The target was RNA polymerase subunit sigma-70.

Target sequence: MDKKLLSDYIDACAMVKETEQEIKKLKQKKIKIAEGVVKGSNPEFPYQPRNFHIHGTEFGYADDMNLRRKEKVLEERKKRAEEIKTQTEEWMNSIPLRMQRIVKYKIFEGLSWEETAGRLGRKANGDSLRMEFHNFMKKIK

Starting antibody Fv, with heavy (HC) and light (LC) chains each numbered sequentially: VH: QVQLVETGGGLVQPGGSLRLSCEASEIPYDDDTMTWVRQAPGKGLEWVSLIRASGFSLLSDSLKGRFTVSRDNSKNTMNLEMNSLRAGDTAVYYCARGDLFNPLLDNVWGQGTTVTVSS VL: AIQLTQSPSSLSASVGDRVTITCQATHDLSAELNWYQQKPGKAPKLLIYDASNLQTGVPSRFSGSGFGTTFTFTISSLQPEDIATYFCHQQNYVRGIFGPGTKVEIK

Co-folded model of the target and the binder:
Amino acid sequence: MDKKLLSDYIDACAMVKETEQEIKKLKQKKIKIAEGVVKGSNPEFPYQPRNFHIHGTEFGYADDMNLRRKEKVLEERKKRAEEIKTQTEEWMNSIPLRMQRIVKYKIFEGLSWEETAGRLGRKANGDSLRMEFHNFMKKIK
Amino acid sequence: QVQLVETGGGLVQPGGSLRLSCEASEIPYDDDTMTWVRQAPGKGLEWVSLIRASGFSLLSDSLKGRFTVSRDNSKNTMNLEMNSLRAGDTAVYYCARGDLFNPLLDNVWGQGTTVTVSS
Amino acid sequence: AIQLTQSPSSLSASVGDRVTITCQATHDLSAELNWYQQKPGKAPKLLIYDASNLQTGVPSRFSGSGFGTTFTFTISSLQPEDIATYFCHQQNYVRGIFGPGTKVEIK
């Protein structure tokens, strides 16, 4: 239950990031297809008079539908991640404050172990903090 | 400390199937993440899949649809079902265990099991 | 998808030499990059995590640095037991990608 919430949140965030990357790729494909024709008689660079044509490739109806579907999936995945975050925050009230701060910095804010250790006011070595949290997680169900 | 043992490797024809297993020697943590990594002869390391204690799993995009990962927490095992095998799947397959933040961070790896796909 | 490159792909050096390996990423990784050592016939071993943190039990001659897209791994004084292939590894909370590796040999 409790441990599952942390992994569920991490996984939900990863799916959001993967979906964002897929959408960026589709948008980049759309931008590249929209490039114009460069005429050889110097439209933008006066020193290039060439007979060129740029193949108009299509971002077709199927590609547009795929982009729209991915954007809908992204919104659903963001909503799921927020739901899990809320559940995780409720669960955090049942664990020691020090562990709550570790979850906040490491999981919610995405800091490195060394950065998390700095936020906790330690001179700290991030590896010792990682092991402390790992040992704590071993003890709970 | 935890030891991981991979089994199920062997020689198989193209198009064939194999099931690899990874068994942990101690009672696993419920939050343990287990990972498959493969290495073709003379090549680098390639991430294959992970599976969390929760049952959440991901596979490499290139293997999606042919491979399936599963785990049985009561038996401390993870399995990799490999179907439609190709010569390019010839590799040593390692299992590894990690924590929630980095599946490979615990630095606990098995010794590997060899899969050879040849006609 | 994120891709990693390493340079050099191989190197030969003498015992006591300083060895430097570079890993380049196509995307900003912040500090989320690890370094693994793999000796022939053995499973990989984690040496450096989060770009610069030395894993427990790893000799202090190994170090790492970098942030963003460029990362450096250094062996300050190469020892005979350091003959291995070294991989950078992009840390992702659910999946990870390895670089192509750098073979290190003794002259």
């Amino acid at each position: 239950m409790d441990k599952k919430l942390l992994s569920d949140y991490i996984d939900a965030c990863a799916m959001v990031k993967e979906t964002e990357q897929e959408i960026k790729k589709l948008k980049q494909k759309k931008i590249k297809i929209a490039e114009g024709v460069v005429k050889g008689s110097n439209p933008e660079f006066p020193y290039q008079p060439r007979n060129f044509h740029i193949h108009g490739t299509e971002f077709g109806y199927a590609d547009d539908m795929n982009l729209r579907r991915k954007e809908k999936v992204l919104e659903e995945r963001k909503k799921r991640a927020e739901e899990i975050k809320t559940q995780t925050e409720e669960w955090m009230n049942s664990i020691p404050l020090r562990m709550q701060r570790i979850v906040k910095y490491k999981i919610f804010e995405g800091l490195s172990w060394e950065e998390t250790a700095g936020r906790l006011g330690r001179k700290a070595n991030g590896d010792s903090l990682r092991m402390e949290f790992h040992n704590f997680m071993k003890k709970i169900k | 400390q935890v030891q991981l043992v991979e089994t199920g490797g062997g020689l198989v024809q193209p198009g064939g199937s194999l099931r690899l297993s990874c068994e942990a020697s101690e009672i696993p943590y419920d939050d343990d993440t287990m990972t498959w990594v493969r290495q073709a002869p003379g090549k680098g390391l390639e991430w294959v899949s992970l599976i969390r204690a929760s049952g959440f799993s991901l596979l490499s995009d290139s293997l999606k649809g042919r491979f399936t990962v599963s785990r049985d927490n009561s038996k401390n095992t993870m399995n990799l079902e490999m179907n439609s095998l190709r010569a390019g799947d010839t590799a040593v397959y390692y299992c590894a265990r990690g924590d929630l933040f980095n599946p490979l961070l615990d630095n606990v790896w098995g010794q590997g099991t060899t899969v050879t796909v040849s006609s | 998808a994120i891709q990693l490159t390493q340079s050099p792909s191989s190197l030969s050096a003498s015992v006591g030499d300083r060895v430097t390996i570079t890993c380049q990423a196509t995307h900003d990784l912040s500090a989320e990059l690890n370094w693994y050592q793999q000796k022939p016939g053995k499973a990989p071993k984690l040496l450096i995590y989060d770009a610069s943190n030395l894993q427990t039990g790893v000799p202090s001659r190994f170090s790492g640095s970098g942030f963003g897209t460029t990362f450096t791994f250094t062996i300050s004084s190469l020892q005979p037991e350091d003959i291995a292939t070294y991989f950078c590894h992009q840390q992702n909370y659910v999946r990870g990608i390895f670089g192509p590796g750098t073979k290190v040999e003794i002259k």

All structures and outcomes described here are computed predictions, plausible but untested by experiment.

## Step 1: LC Tyr49

Mutating LC tyrosine 49 to leucine was predicted to improve binding. This framework tyrosine had packed against and hydrogen-bonded to target Asp127, whereas leucine only grazed Asp127 and Arg130. The benefit probably arose elsewhere: LC Glu32 gained a salt bridge to target Lys106, and HC Asp30 and Asp31 reached target Lys3 and His134, respectively. The variant became the parent.

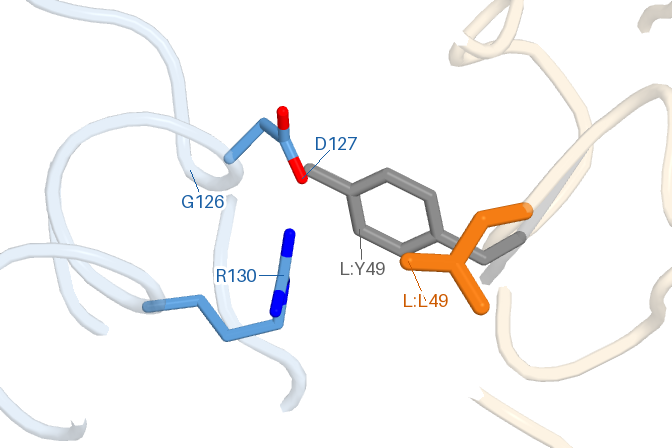
LC tyrosine 49 (old side chain, gray) to leucine (new, orange), with target Gly126, Asp127 and Arg130 (blue). Only one of the repeated predictions is pictured each time, with dashes for its possible hydrogen bonds; some don't hold up in repeat predictions, and the text doesn't count them.

## Step 2: HC Ser54

With HC serine 54 changed to glutamate, the modelled binder gripped the target far worse. The CDR-H2 serine had only brushed target Lys4. Although an acid might seem suited to a neighbouring lysine, the variant could not be placed reliably, leaving the loss unexplained. The parent was retained.

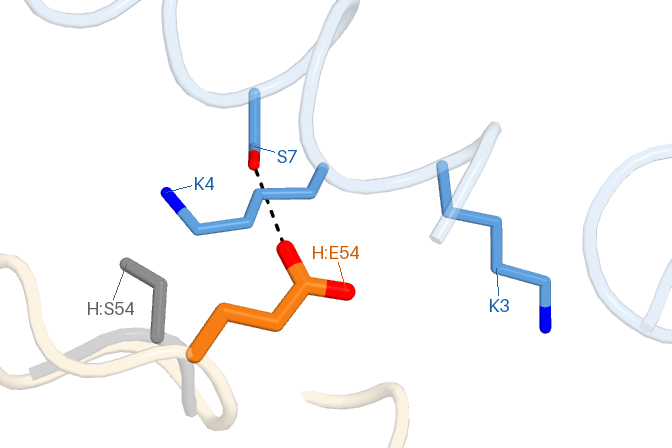
HC serine 54 to glutamate, with target Lys3, Lys4 and Ser7.

## Step 3: HC Leu58

Changing HC leucine 58 to methionine produced tighter predicted binding. In CDR-H2, leucine had scarcely reached target Met15 and Glu18; the longer, flexible methionine lay against Glu18, plausibly filling the space better. LC Leu49 also settled onto target Arg130. The mutation was carried forward.

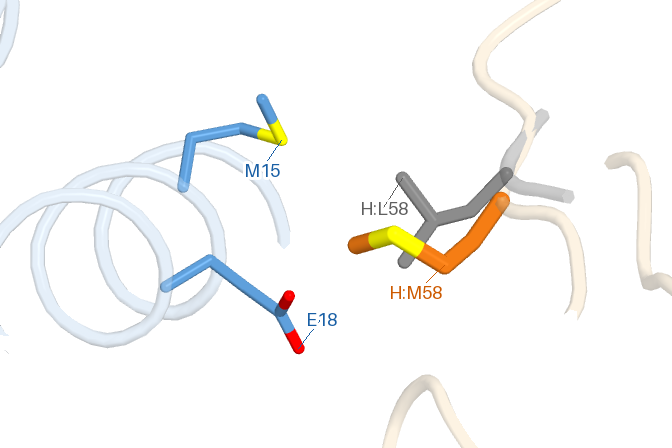
HC leucine 58 to methionine, with target Met15 and Glu18.

## Step 4: LC Tyr93

The mutation of LC tyrosine 93 to isoleucine made computed binding weaker. Both residues contacted target Ile10 from CDR-L3, but only tyrosine hydrogen-bonded to the backbone of target Lys106. Its reach and hydroxyl apparently offered more than hydrophobic contact alone, and tyrosine was kept.

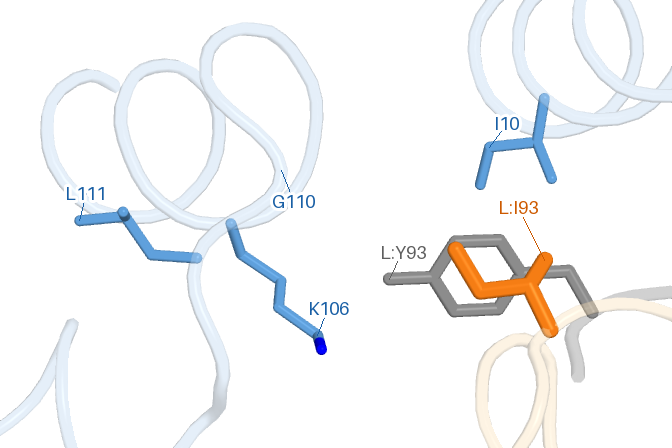
LC tyrosine 93 to isoleucine, with target Ile10, Lys106, Gly110 and Leu111.

## Step 5: HC Asp99

Incorporating the mutation HC aspartate 99 to lysine reduced predicted affinity. The CDR-H3 aspartate had lightly touched target His134; lysine found no stable partner, and HC Phe101 left target Lys106. A positive charge may have suited this basic region poorly. The parent stood.

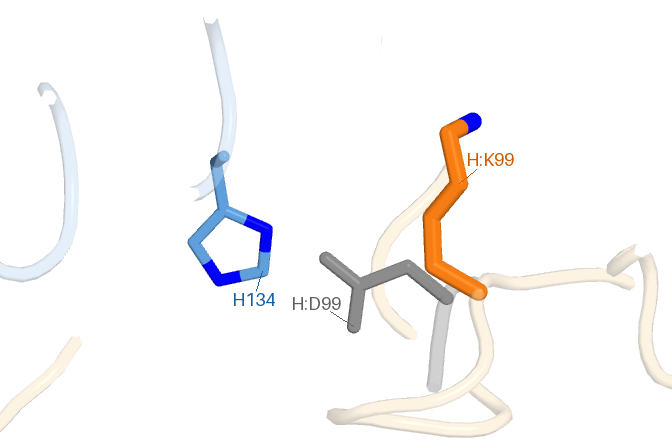
HC aspartate 99 to lysine, with target His134.

## Step 6: LC Ser30

When LC serine 30 was mutated to leucine, binding was expected to be poorer. Serine had grazed target Ser112 from CDR-L1, while leucine made no lasting contact. Nearby LC Glu32 lost its salt bridge to target Lys106 and its contact with Ser112, a possible cause. The mutation was dropped.

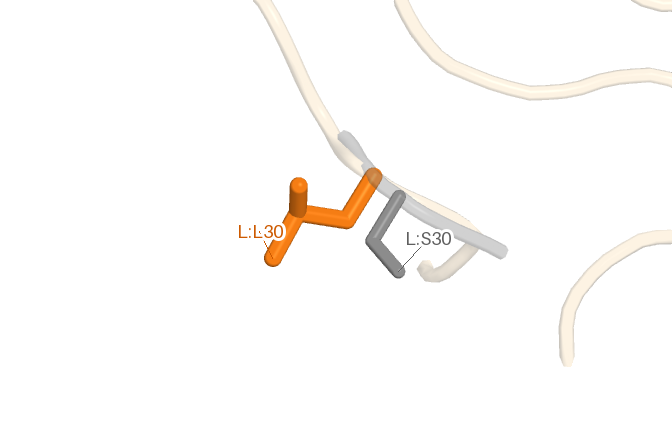
LC serine 30 to leucine, with the old binder overlaid on the new pose and no target residue near enough to draw.

## Step 7: LC Leu49

With LC leucine 49 returned to tyrosine, the binder held the target less well in the model. Tyrosine recovered its hydrogen bonds to target Asp127, but gave up leucine's packing on Arg130, and the bridge from LC Glu32 to target Lys106 disappeared. Together with step 1, this suggested that the bridge was worth more than the Asp127 bonds. Leucine stayed.

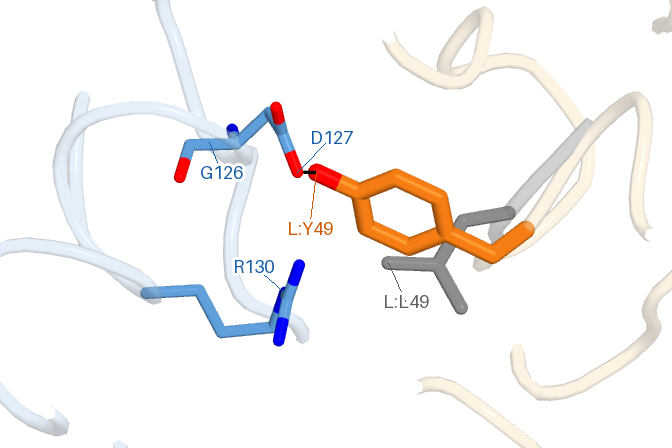
LC leucine 49 to tyrosine, with the old binder overlaid on the new pose, beside target Gly126, Asp127 and Arg130.

## Step 8: HC Thr33 and Asn107, LC Gln91 and Gly96

Combining HC threonine 33 to serine, HC asparagine 107 to serine, LC glutamine 91 to glutamate and LC glycine 96 to alanine produced much tighter predicted binding. None of these CDR positions steadily touched the target, before or after. Instead the pose shifted: HC Asp30 formed a salt bridge with target Lys4, HC Met58 reached target Ala14, and HC Phe101 exchanged target Lys106 and Ile107 for Leu6. The effect was presumably indirect, and no single mutation could be credited. This variant became the parent.

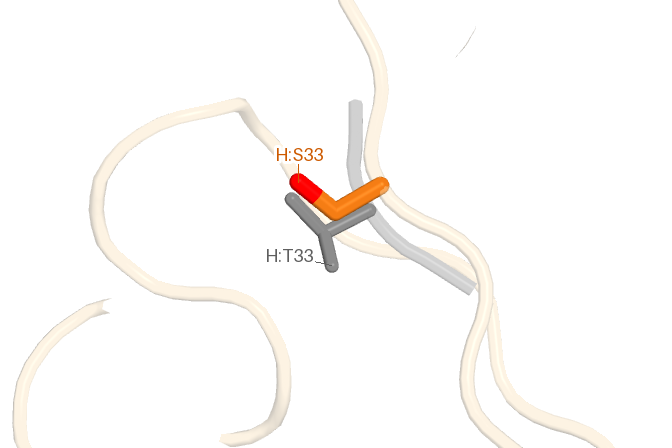
HC threonine 33 to serine, with no target residue near enough to draw.

## Step 9: LC Glu32

Mutating LC glutamate 32 to leucine made modelled binding much weaker. From CDR-L1, glutamate had paired with target Lys106 and Arg130, packed against Trp113 and hydrogen-bonded to its backbone. Leucine, unable to make such polar interactions, merely rested on target Ser112, and the pose moved. Glutamate was retained.

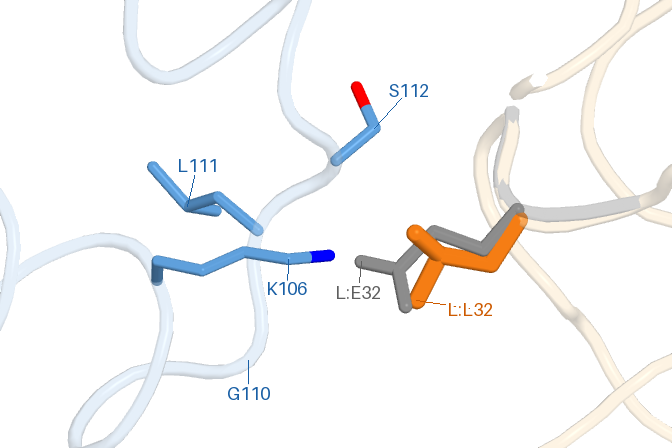
LC glutamate 32 to leucine, with the old binder overlaid on the new pose, beside target Lys106, Gly110, Leu111 and Ser112.

## Step 10: HC Arg52, Leu100 and Asn102, LC Asp50

Incorporating HC arginine 52 to leucine, HC leucine 100 to serine, HC asparagine 102 to threonine and LC aspartate 50 to leucine sharply reduced predicted affinity. In the parent, HC Arg52 and LC Asp50 had formed salt bridges with target Asp11 and Arg130, respectively. HC Leu100 had covered target Lys4 and Ser7, and HC Asn102 had hydrogen-bonded to target Arg130 and His134. No trustworthy pose emerged, and the individual effects could not be separated. The set was discarded.

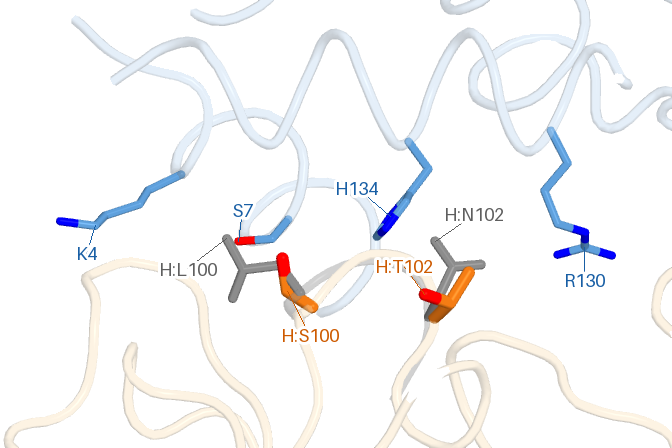
HC asparagine 102 to threonine and leucine 100 to serine, overlaid on the parent's pose, with target Lys4, Ser7, Arg130 and His134.

## Step 11: HC Ser57 and Leu105, LC Ser30 and Asn53

When HC serine 57 to lysine, HC leucine 105 to phenylalanine, LC serine 30 to glycine and LC asparagine 53 to lysine were combined, binding was likely to be poorer. HC position 57 remained out of contact, and LC Lys53 reached target Met131. However, LC Gly30 lacked serine's hydrogen bond to target Ser112, while HC Phe105 loosened the packing on target Arg130. Either loss could have contributed. The parent was unchanged.

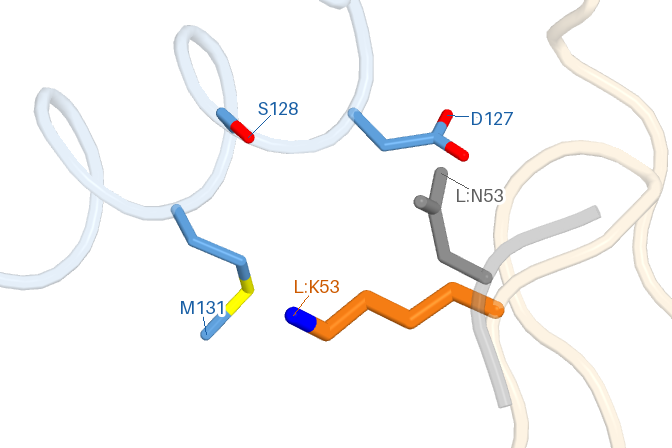
LC asparagine 53 to lysine, with target Asp127, Ser128 and Met131.

## Step 12: HC Leu105

With HC leucine 105 mutated to arginine, the predicted grip was far worse. The CDR-H3 leucine had lain against target Arg130, which arginine hardly touched, and HC Asp30 lost its bridge to target Lys4. Charge repulsion was plausible, although phenylalanine's poor contact in step 11 suggested that shape also mattered. Leucine was kept.

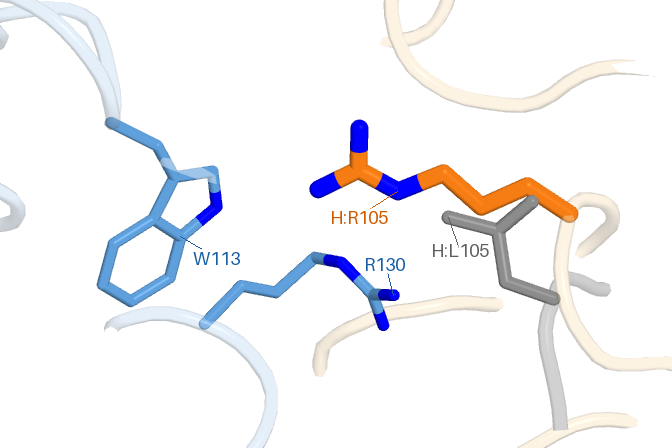
HC leucine 105 to arginine, with target Trp113 and Arg130.

## Step 13: HC Asp30, Asp99 and Asn102, LC Asp50

Together, HC aspartate 30 to glutamate, HC aspartate 99 to glycine, HC asparagine 102 to leucine and LC aspartate 50 to threonine produced much weaker computed binding. HC Glu30 lost target Lys4 and Lys141, and HC Gly99 lost the hydrogen bond to target His134. HC Leu102 touched target Arg130 and His134 without hydrogen bonding, and LC Thr50 could not pair with Arg130. The combined polar losses probably explained the decline, and none of the mutations was kept.

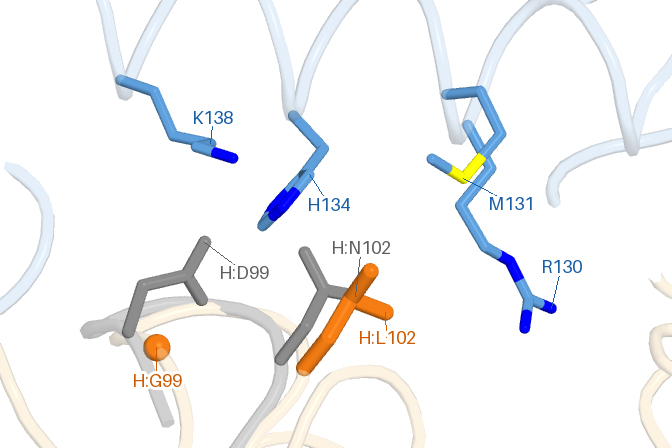
HC asparagine 102 to leucine and aspartate 99 to glycine, with target Arg130, Met131, His134 and Lys138.

## Step 14: LC Asp50

Changing LC aspartate 50 to glutamate made predicted binding far weaker. The CDR-L2 aspartate had formed a salt bridge with target Arg130. The longer glutamate instead contacted target Trp113 and the Glu114 backbone, bringing it near Glu114's negative charge. Length thus seemed to matter even with charge conserved. Aspartate remained.

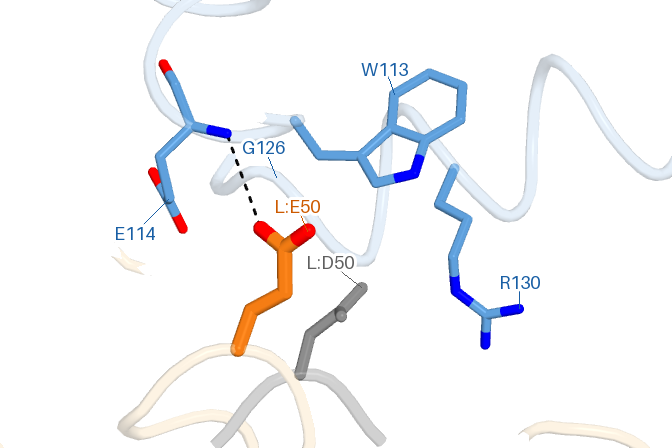
LC aspartate 50 to glutamate, with target Trp113, Glu114, Gly126 and Arg130.

## Step 15: HC Asp30

Incorporating HC aspartate 30 to leucine lowered expected affinity. The CDR-H1 aspartate had formed salt bridges with target Lys4 and Lys141, whereas leucine made no persistent contact. As glutamate had also disengaged in step 13, albeit alongside other mutations, a short acid appeared to fit best. The parent was retained.

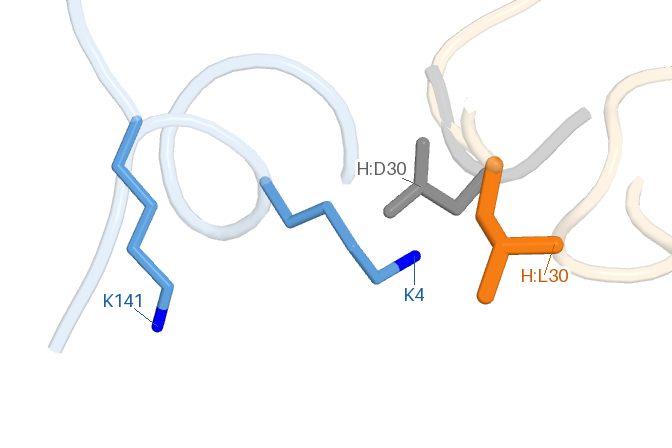
HC aspartate 30 to leucine, with target Lys4 and Lys141.

## What the predictions favored

The best design came from step 8 and carried HC Ser33, Met58 and Ser107 with LC Leu49, Glu91 and Ala96. It had a confidently modelled interface and was predicted to bind far better than the starting antibody.

Its sequence: VH: QVQLVETGGGLVQPGGSLRLSCEASEIPYDDDSMTWVRQAPGKGLEWVSLIRASGFSMLSDSLKGRFTVSRDNSKNTMNLEMNSLRAGDTAVYYCARGDLFNPLLDSVWGQGTTVTVSS VL: AIQLTQSPSSLSASVGDRVTITCQATHDLSAELNWYQQKPGKAPKLLILDASNLQTGVPSRFSGSGFGTTFTFTISSLQPEDIATYFCHQENYVRAIFGPGTKVEIK

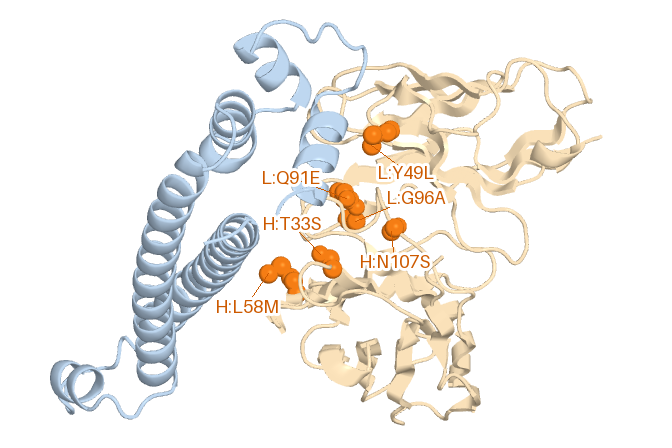
The final complex, with the target pale blue, the binder pale orange and side chains differing from the start as orange spheres.

The predictions favored precisely placed acids against the target's basic residues: LC Glu32 for Lys106 and Arg130, LC Asp50 for Arg130, and HC Asp30 for Lys4 and Lys141. Leucines at LC 49 and HC 105 packed on target Arg130, while HC Asp99 and Asn102 hydrogen-bonded to target His134.

Along the target helix from Leu6 to Glu18, the model preferred tyrosine at LC 93 and methionine at HC 58. HC Phe101 supplied further packing, and HC Arg52 and LC Arg95 paired with target Asp11 and Glu18, though none of these was tested alone.

The predictions argued against replacing the key acids with leucine, lengthening LC Asp50, placing positive charge at HC 99 or 105, and introducing HC Glu54 or LC Leu30. They also disfavored tyrosine at LC 49, despite its hydrogen bonds to target Asp127.